# Designing a minibinder against a MarR family regulator

The starting design is a 92-residue minibinder that sits on its target, a MarR family transcriptional regulator from Actinomycetes, through its second and third helices. All structures and binding outcomes here come from computation, not measurement.

Target sequence: MVASGTRSADAEVLIDDFASVLGRTMGWPPMAGRTAGVLMLAEGAMSAQQLQADVGASAGSMSEITRLLITNGVVQRVKAPGARHFVYEWRADAWVGCLEHQLRQTRDLRDLAHRTEANGAALPETQRRRLHDMAGYYDFMVARLTALLEEYRAGL

Starting binder sequence: QDDDDDDDDDDADDDEEDEIIAEIRSLFRRFIRLFERTEGPQQRRQMRAMLRFFEALFRAAMTSDGKDFRRMLLQHLQQMMEFFLFFFEASQ

The predicted pose of the binder on its target:
Amino acid sequence: MVASGTRSADAEVLIDDFASVLGRTMGWPPMAGRTAGVLMLAEGAMSAQQLQADVGASAGSMSEITRLLITNGVVQRVKAPGARHFVYEWRADAWVGCLEHQLRQTRDLRDLAHRTEANGAALPETQRRRLHDMAGYYDFMVARLTALLEEYRAGL
Amino acid sequence: QDDDDDDDDDDADDDEEDEIIAEIRSLFRRFIRLFERTEGPQQRRQMRAMLRFFEALFRAAMTSDGKDFRRMLLQHLQQMMEFFLFFFEASQ
Repeated sequence: MVASGTRSADAEVLIDDFASVLGRTMGWPPMAGRTAGVLMLAEGAMSAQQLQADVGASAGSMSEITRLLITNGVVQRVKAPGARHFVYEWRADAWVGCLEHQLRQTRDLRDLAHRTEANGAALPETQRRRLHDMAGYYDFMVARLTALLEEYRAGL
Repeated sequence: QDDDDDDDDDDADDDEEDEIIAEIRSLFRRFIRLFERTEGPQQRRQMRAMLRFFEALFRAAMTSDGKDFRRMLLQHLQQMMEFFLFFFEASQ
């Protein structure tokens, strides 16, 4: 086991908190939340093999975990100079990346809600109302997330 | 157990919503305390933008006539506030 024996007890508590909080708030698998915590606390980039050894995940699980973290905008993959393998690191702008991913997801759900509402004219009134309320919710959230990201980008 | 389960279900929904609102108010207080001890101008601008975003969502939820809209928004707001407050605190 590389690195797990060199980390403080305080760091292990924080990594456990990452798994718990991210599981609750983002719906991430516990090992993905733990991997996020490891990378946030790491002094530098880590290989998939180093991450596997650190968190105790299989190669297949680590491949899916790193994909999830990259898709969510908190981790980036970098090719080490002169090497054939990738390394992973926490992004300096991880929170902006996370918000951008959430906005993309929310737009997709907004588009789905509007398409389903338009195609659902024959549905009963209750179902039509649910679709209308969903579309309204996602319209509102897209507007608010867009405004937040614009304000963040302007303050950079 | 009471025989007014429908009323109990309505009361339970109201109690759950009240608990979410109380937690959101607690999260706002924690966010404001963190903001007050944050000195960097750029960090303060970012936290102010996030606070305005949370306040807009909370106001929209509290003034909404739509029960489903309010419930979805309050639950999502609580999750976002907990998430970002955790990471802002961890970054200090």

Binder helix 2 lies along the target's C-terminal helix, from F140 to Y152. Helix 3 runs from the target's D133 and Y137 to a hydrophobic surface around its F18, L22 and W95. Mutations always refer to the binder, and each variant is built on and compared with the best design so far.

## 1. R52K

R52K makes no appreciable difference to predicted binding and is not kept. Lysine preserves this helix 2 salt bridge to the target's E151, as expected when one long, positive side chain replaces another.

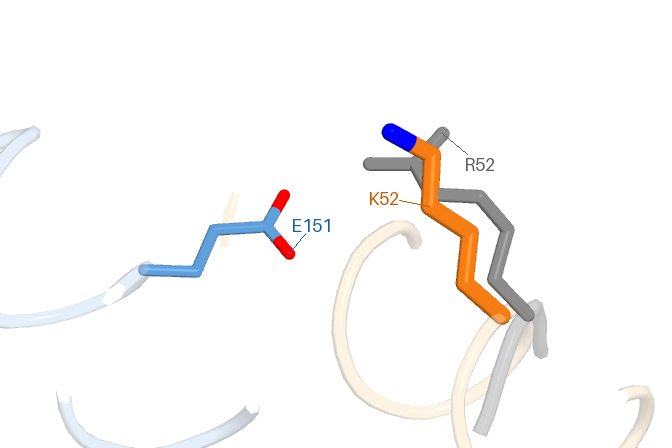
R52K beside target E151, with the old side chain in gray, the new one in orange and target residues in blue. Only one of the repeated predictions is pictured each time, with dashes for its possible hydrogen bonds; the text follows the consensus of the predictions, so the two can differ.

## 2. M72L+Q79R+F87L

The predicted effect of M72L+Q79R+F87L is neutral, and the variant is set aside. On helix 3, L72 only grazes the target's Y137, while position 79 remains peripheral. L87 keeps target F18 and trades L22, M40 and W95 for W90, suggesting that this surface accepts a smaller hydrophobic residue.

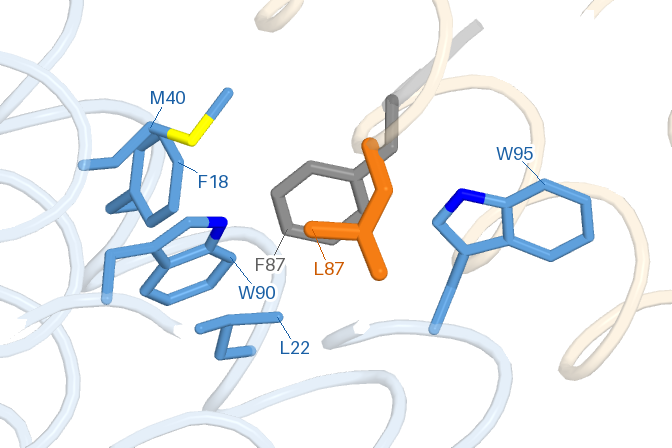
F87L with target F18, L22, M40, W90 and W95.

## 3. L73A

L73A gives a better predicted binder and is carried forward. The shorter helix 3 side chain still touches the target's Y137 but gives up F140. Meanwhile, binder F53 gains target M141 and binder M72 gains target M134, so removing bulk may let the neighbors settle more closely.

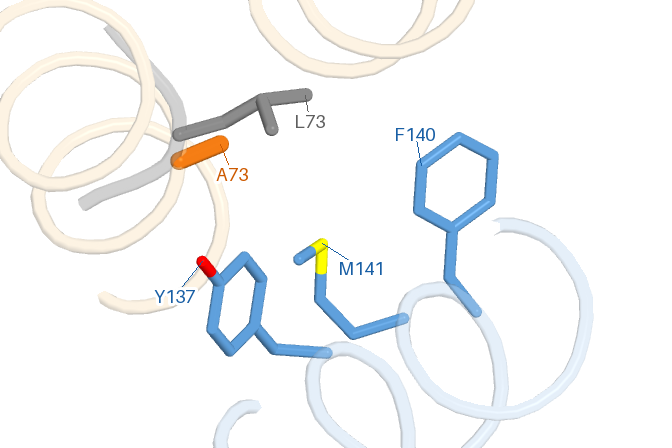
L73A with target Y137, F140 and M141.

## 4. R52M

R52M is predicted to be harmless but brings no gain, so arginine stays. Methionine loses the salt bridge to the target's E151 and finds no stable partner. Binder R45 pairs with E151 instead, which may compensate.

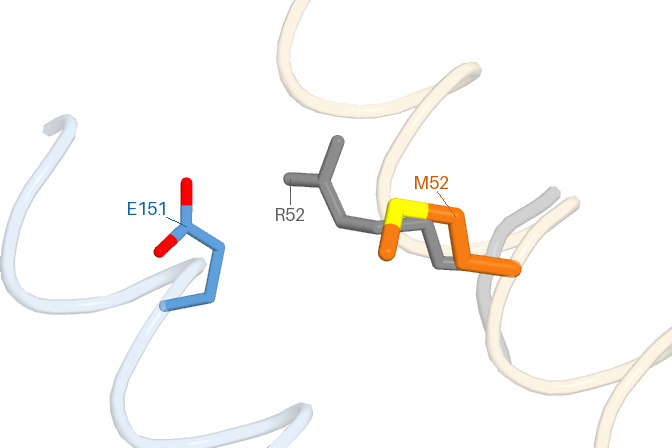
R52M beside target E151.

## 5. R45K+F84Y+S91P

R45K+F84Y+S91P performs about the same in silico and is not adopted. The hydroxyl of Y84 allows hydrogen bonds to the target's Q102 and L99 backbone, and P91 meets target L41. However, K45 loosens the contact with target G155. The effects may offset one another, or each may be small.

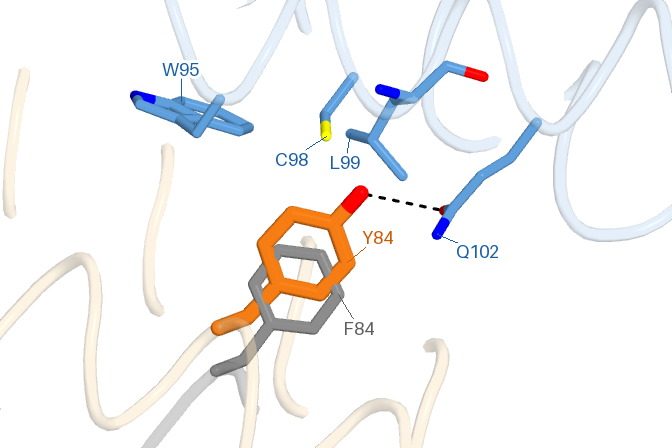
F84Y with target W95, C98, L99 and Q102.

## 6. M50N+L57A+G66F

M50N+L57A+G66F is a large predicted loss and is discarded. Polar N50 hydrogen-bonds to the target's Y152 but leaves W95. A57 is too short to cover target F140 and M141, and binder F69 also loses F140. Lost hydrophobic contact plausibly outweighs the new contacts of loop residue F66 with target R130 and D133, though no single mutation can be blamed.

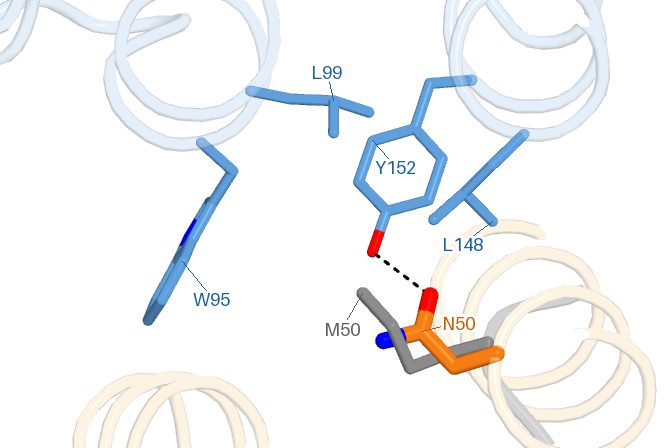
M50N with target W95, L99, L148 and Y152.

## 7. F69H

With F69H, the design is a much poorer predicted binder, so phenylalanine stays. Histidine keeps the target's D133 and Y137 but loses G136 and F140. A smaller, more polar ring seems a poor match for this largely nonpolar patch.

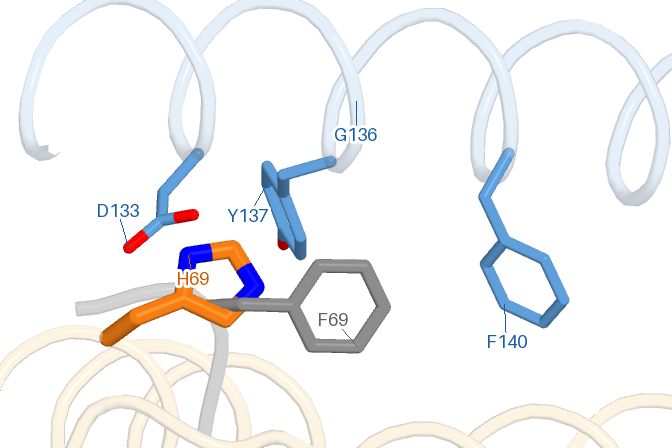
F69H with target D133, G136, Y137 and F140.

## 8. F53Y+F87L

F53Y+F87L underperforms by a wide margin in silico and is dropped. Y53 loses the target's M141, and binder F69 loses target G136 and F140. L87 retains target W90 and W95 and was tolerated in variant 2. Suspicion therefore falls on F53Y, whose hydroxyl may not fit this hydrophobic site, although it is not tested alone.

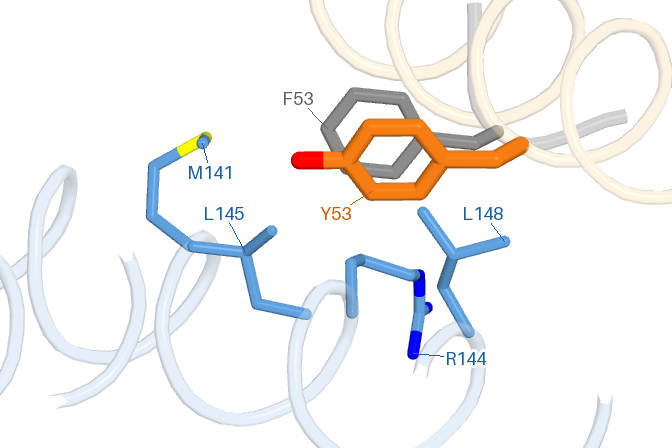
F53Y with target M141, R144, L145 and L148.

## 9. M50E+F86K

The predicted effect of M50E+F86K is strongly negative, and neither mutation is kept. The variant cannot be placed reliably on the target, so its contacts are unknown. Previously, M50 lay against target W95 and L148, and F86 against L14, D17, F18 and V21. Burying charges on these mostly hydrophobic surfaces would probably be costly.

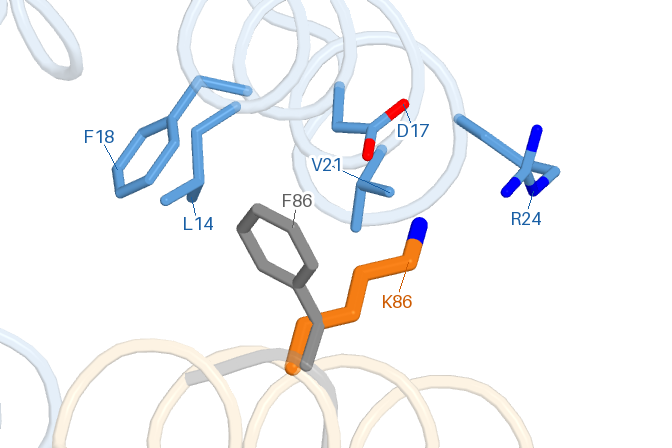
F86K, laid onto the earlier design's pose, with target L14, D17, F18, V21 and R24.

## 10. Q46F+D68T

Q46F+D68T outperforms the best design so far in silico and takes its place. F46 gives up a backbone hydrogen bond to the target's Y152 but sets an aromatic ring against W95, L99 and Y152. T68 removes a negative charge next to target D133, at the price of a salt bridge to R130. Better hydrophobic contact, less repulsion or both could explain the result.

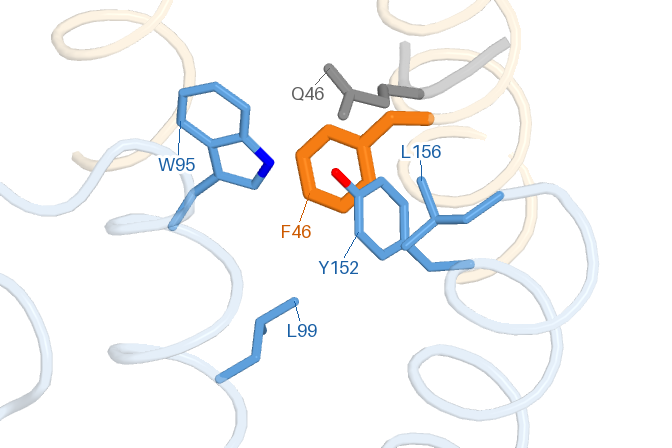
Q46F with target W95, L99, Y152 and L156.

## 11. G66S+H76D+F84Y

G66S+H76D+F84Y is a predicted gain, and all three mutations are carried forward. In the loop, S66 adds a hydrogen bond to the target's D133, while binder T68 loses its backbone bond there. D76 keeps the hydrogen bond to target Y137 and now also rests against it. Y84 again bonds to target Q102 and the L99 backbone. These polar matches may add up, but F84Y also appeared in neutral variant 5, and its own share is unclear.

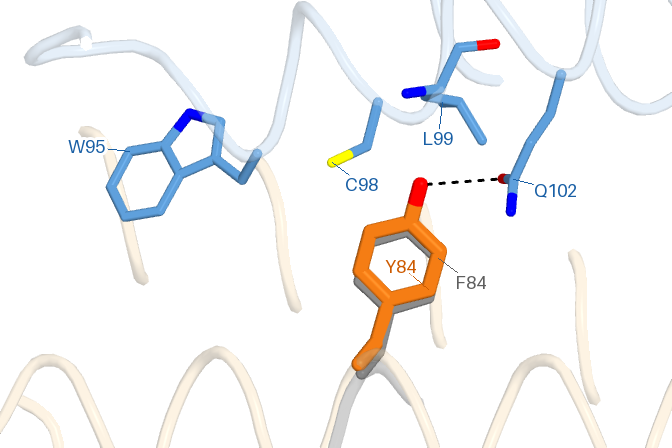
F84Y with target W95, C98, L99 and Q102.

## 12. F87M+A90V

F87M+A90V leaves predicted binding essentially unchanged and is not retained. M87 keeps the target's W90 and A94 but loses W95 and C98. Binder V90 keeps target F18 and M40 but loses L14, while binder F86 gains target L22. This end of helix 3 appears to tolerate modest hydrophobic swaps.

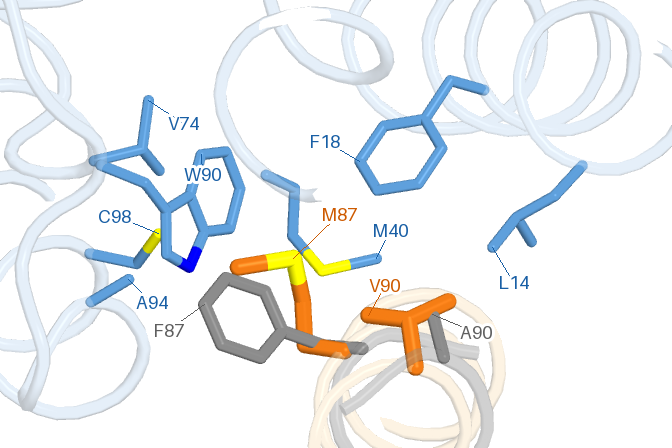
F87M+A90V with target L14, F18, M40, V74, W90, A94 and C98.

## 13. F53L+Y84W+A90L

F53L+Y84W+A90L is predicted to be harmful and is left behind. L53, like Y53 earlier, loses the target's M141. W84 touches target W95 and L99 but lacks the tyrosine's hydrogen bonds, and L90 loses target L14. Any of these changes could contribute.

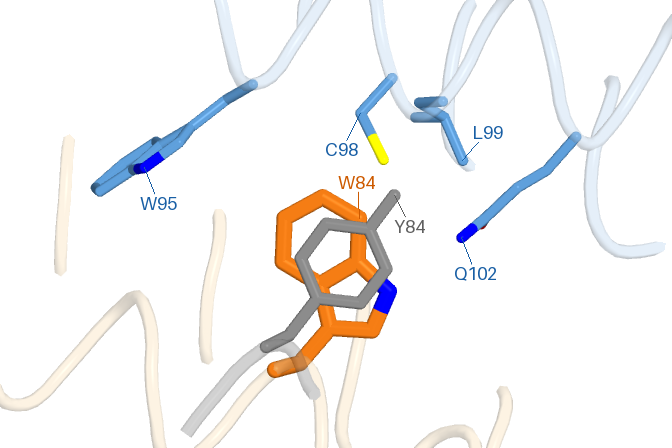
Y84W with target W95, C98, L99 and Q102.

## 14. A56I+F86Y

A56I+F86Y yields a poorer predicted binder and is not kept. On helix 2, I56 adds contact with the target's R144. Y86 holds target D17 and V21 but loses L14 and F18, and binder A90 loses F18 too. The hydroxyl may push the ring off this nonpolar surface, though an effect of A56I cannot be excluded.

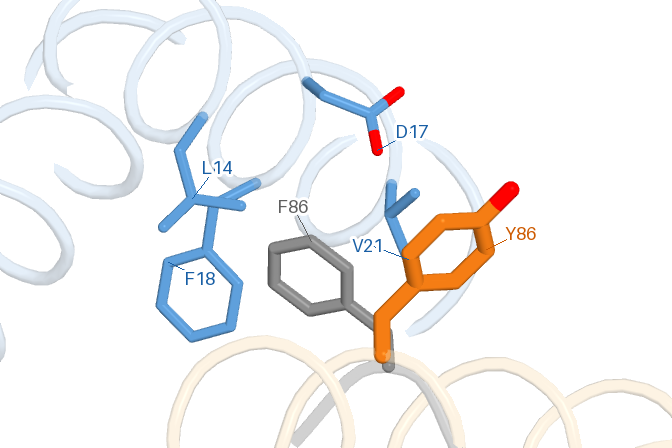
F86Y with target L14, D17, F18 and V21.

## 15. R45E+E82I

R45E+E82I underperforms in silico and is discarded. E45 loses the target's L156 and the hydrogen bond to the G155 backbone, which a carboxylate cannot donate. I82 still touches target T25 but cannot form the salt bridge with R24. Either lost polar interaction could account for the decline.

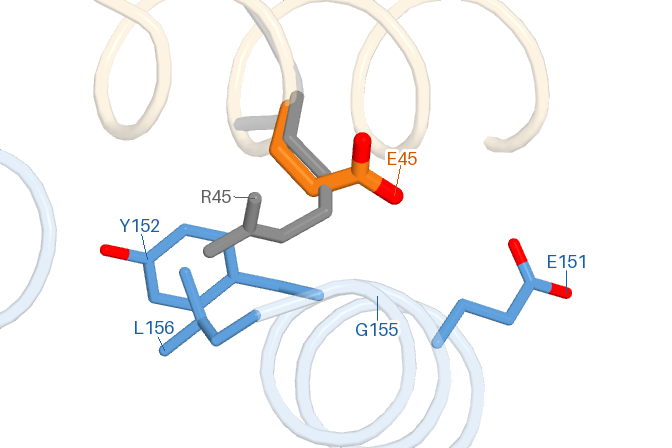
R45E with target E151, Y152, G155 and L156.

## The final design

The best design overall is variant 11, carrying Q46F+G66S+D68T+L73A+H76D+F84Y. It is a far better predicted binder than the start, and its interface is modelled with confidence.

Final binder sequence: QDDDDDDDDDDADDDEEDEIIAEIRSLFRRFIRLFERTEGPQQRRFMRAMLRFFEALFRAAMTSDSKTFRRMALQDLQQMMEFYLFFFEASQ

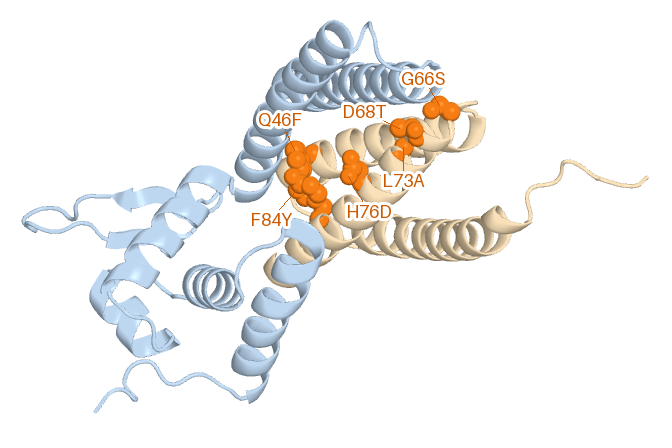
The whole final complex, with the target in pale blue, the binder in pale orange and side chains that differ from the start as orange spheres.

## What this target wants

The predictions favor a hydrophobic core, with binder F46, M50, F53, L57 and F69 along the target's C-terminal helix and nearby W95 and L99. Binder F83 and F86 cover the target's N-terminal helix. The clearest single-position evidence supports phenylalanine over histidine at binder position 69 and alanine over leucine at 73. Binder positions 52 and 87 are more forgiving, the latter accepting leucine or methionine in some combinations.

Around this core, the favored design matches polar groups: binder S66 with target D133, D76 with Y137, Y84 with Q102, E82 with R24, and R45 with the G155 backbone. It also places uncharged T68 beside the target's acidic D133. These preferences rest on combined mutations and are less certain individually.

On similarly combined evidence, the predictions argue against polar or charged residues at binder position 50, shrinking L57, replacing F53 or F86 even with tyrosine, and giving up the polar contacts of R45, E82 and Y84.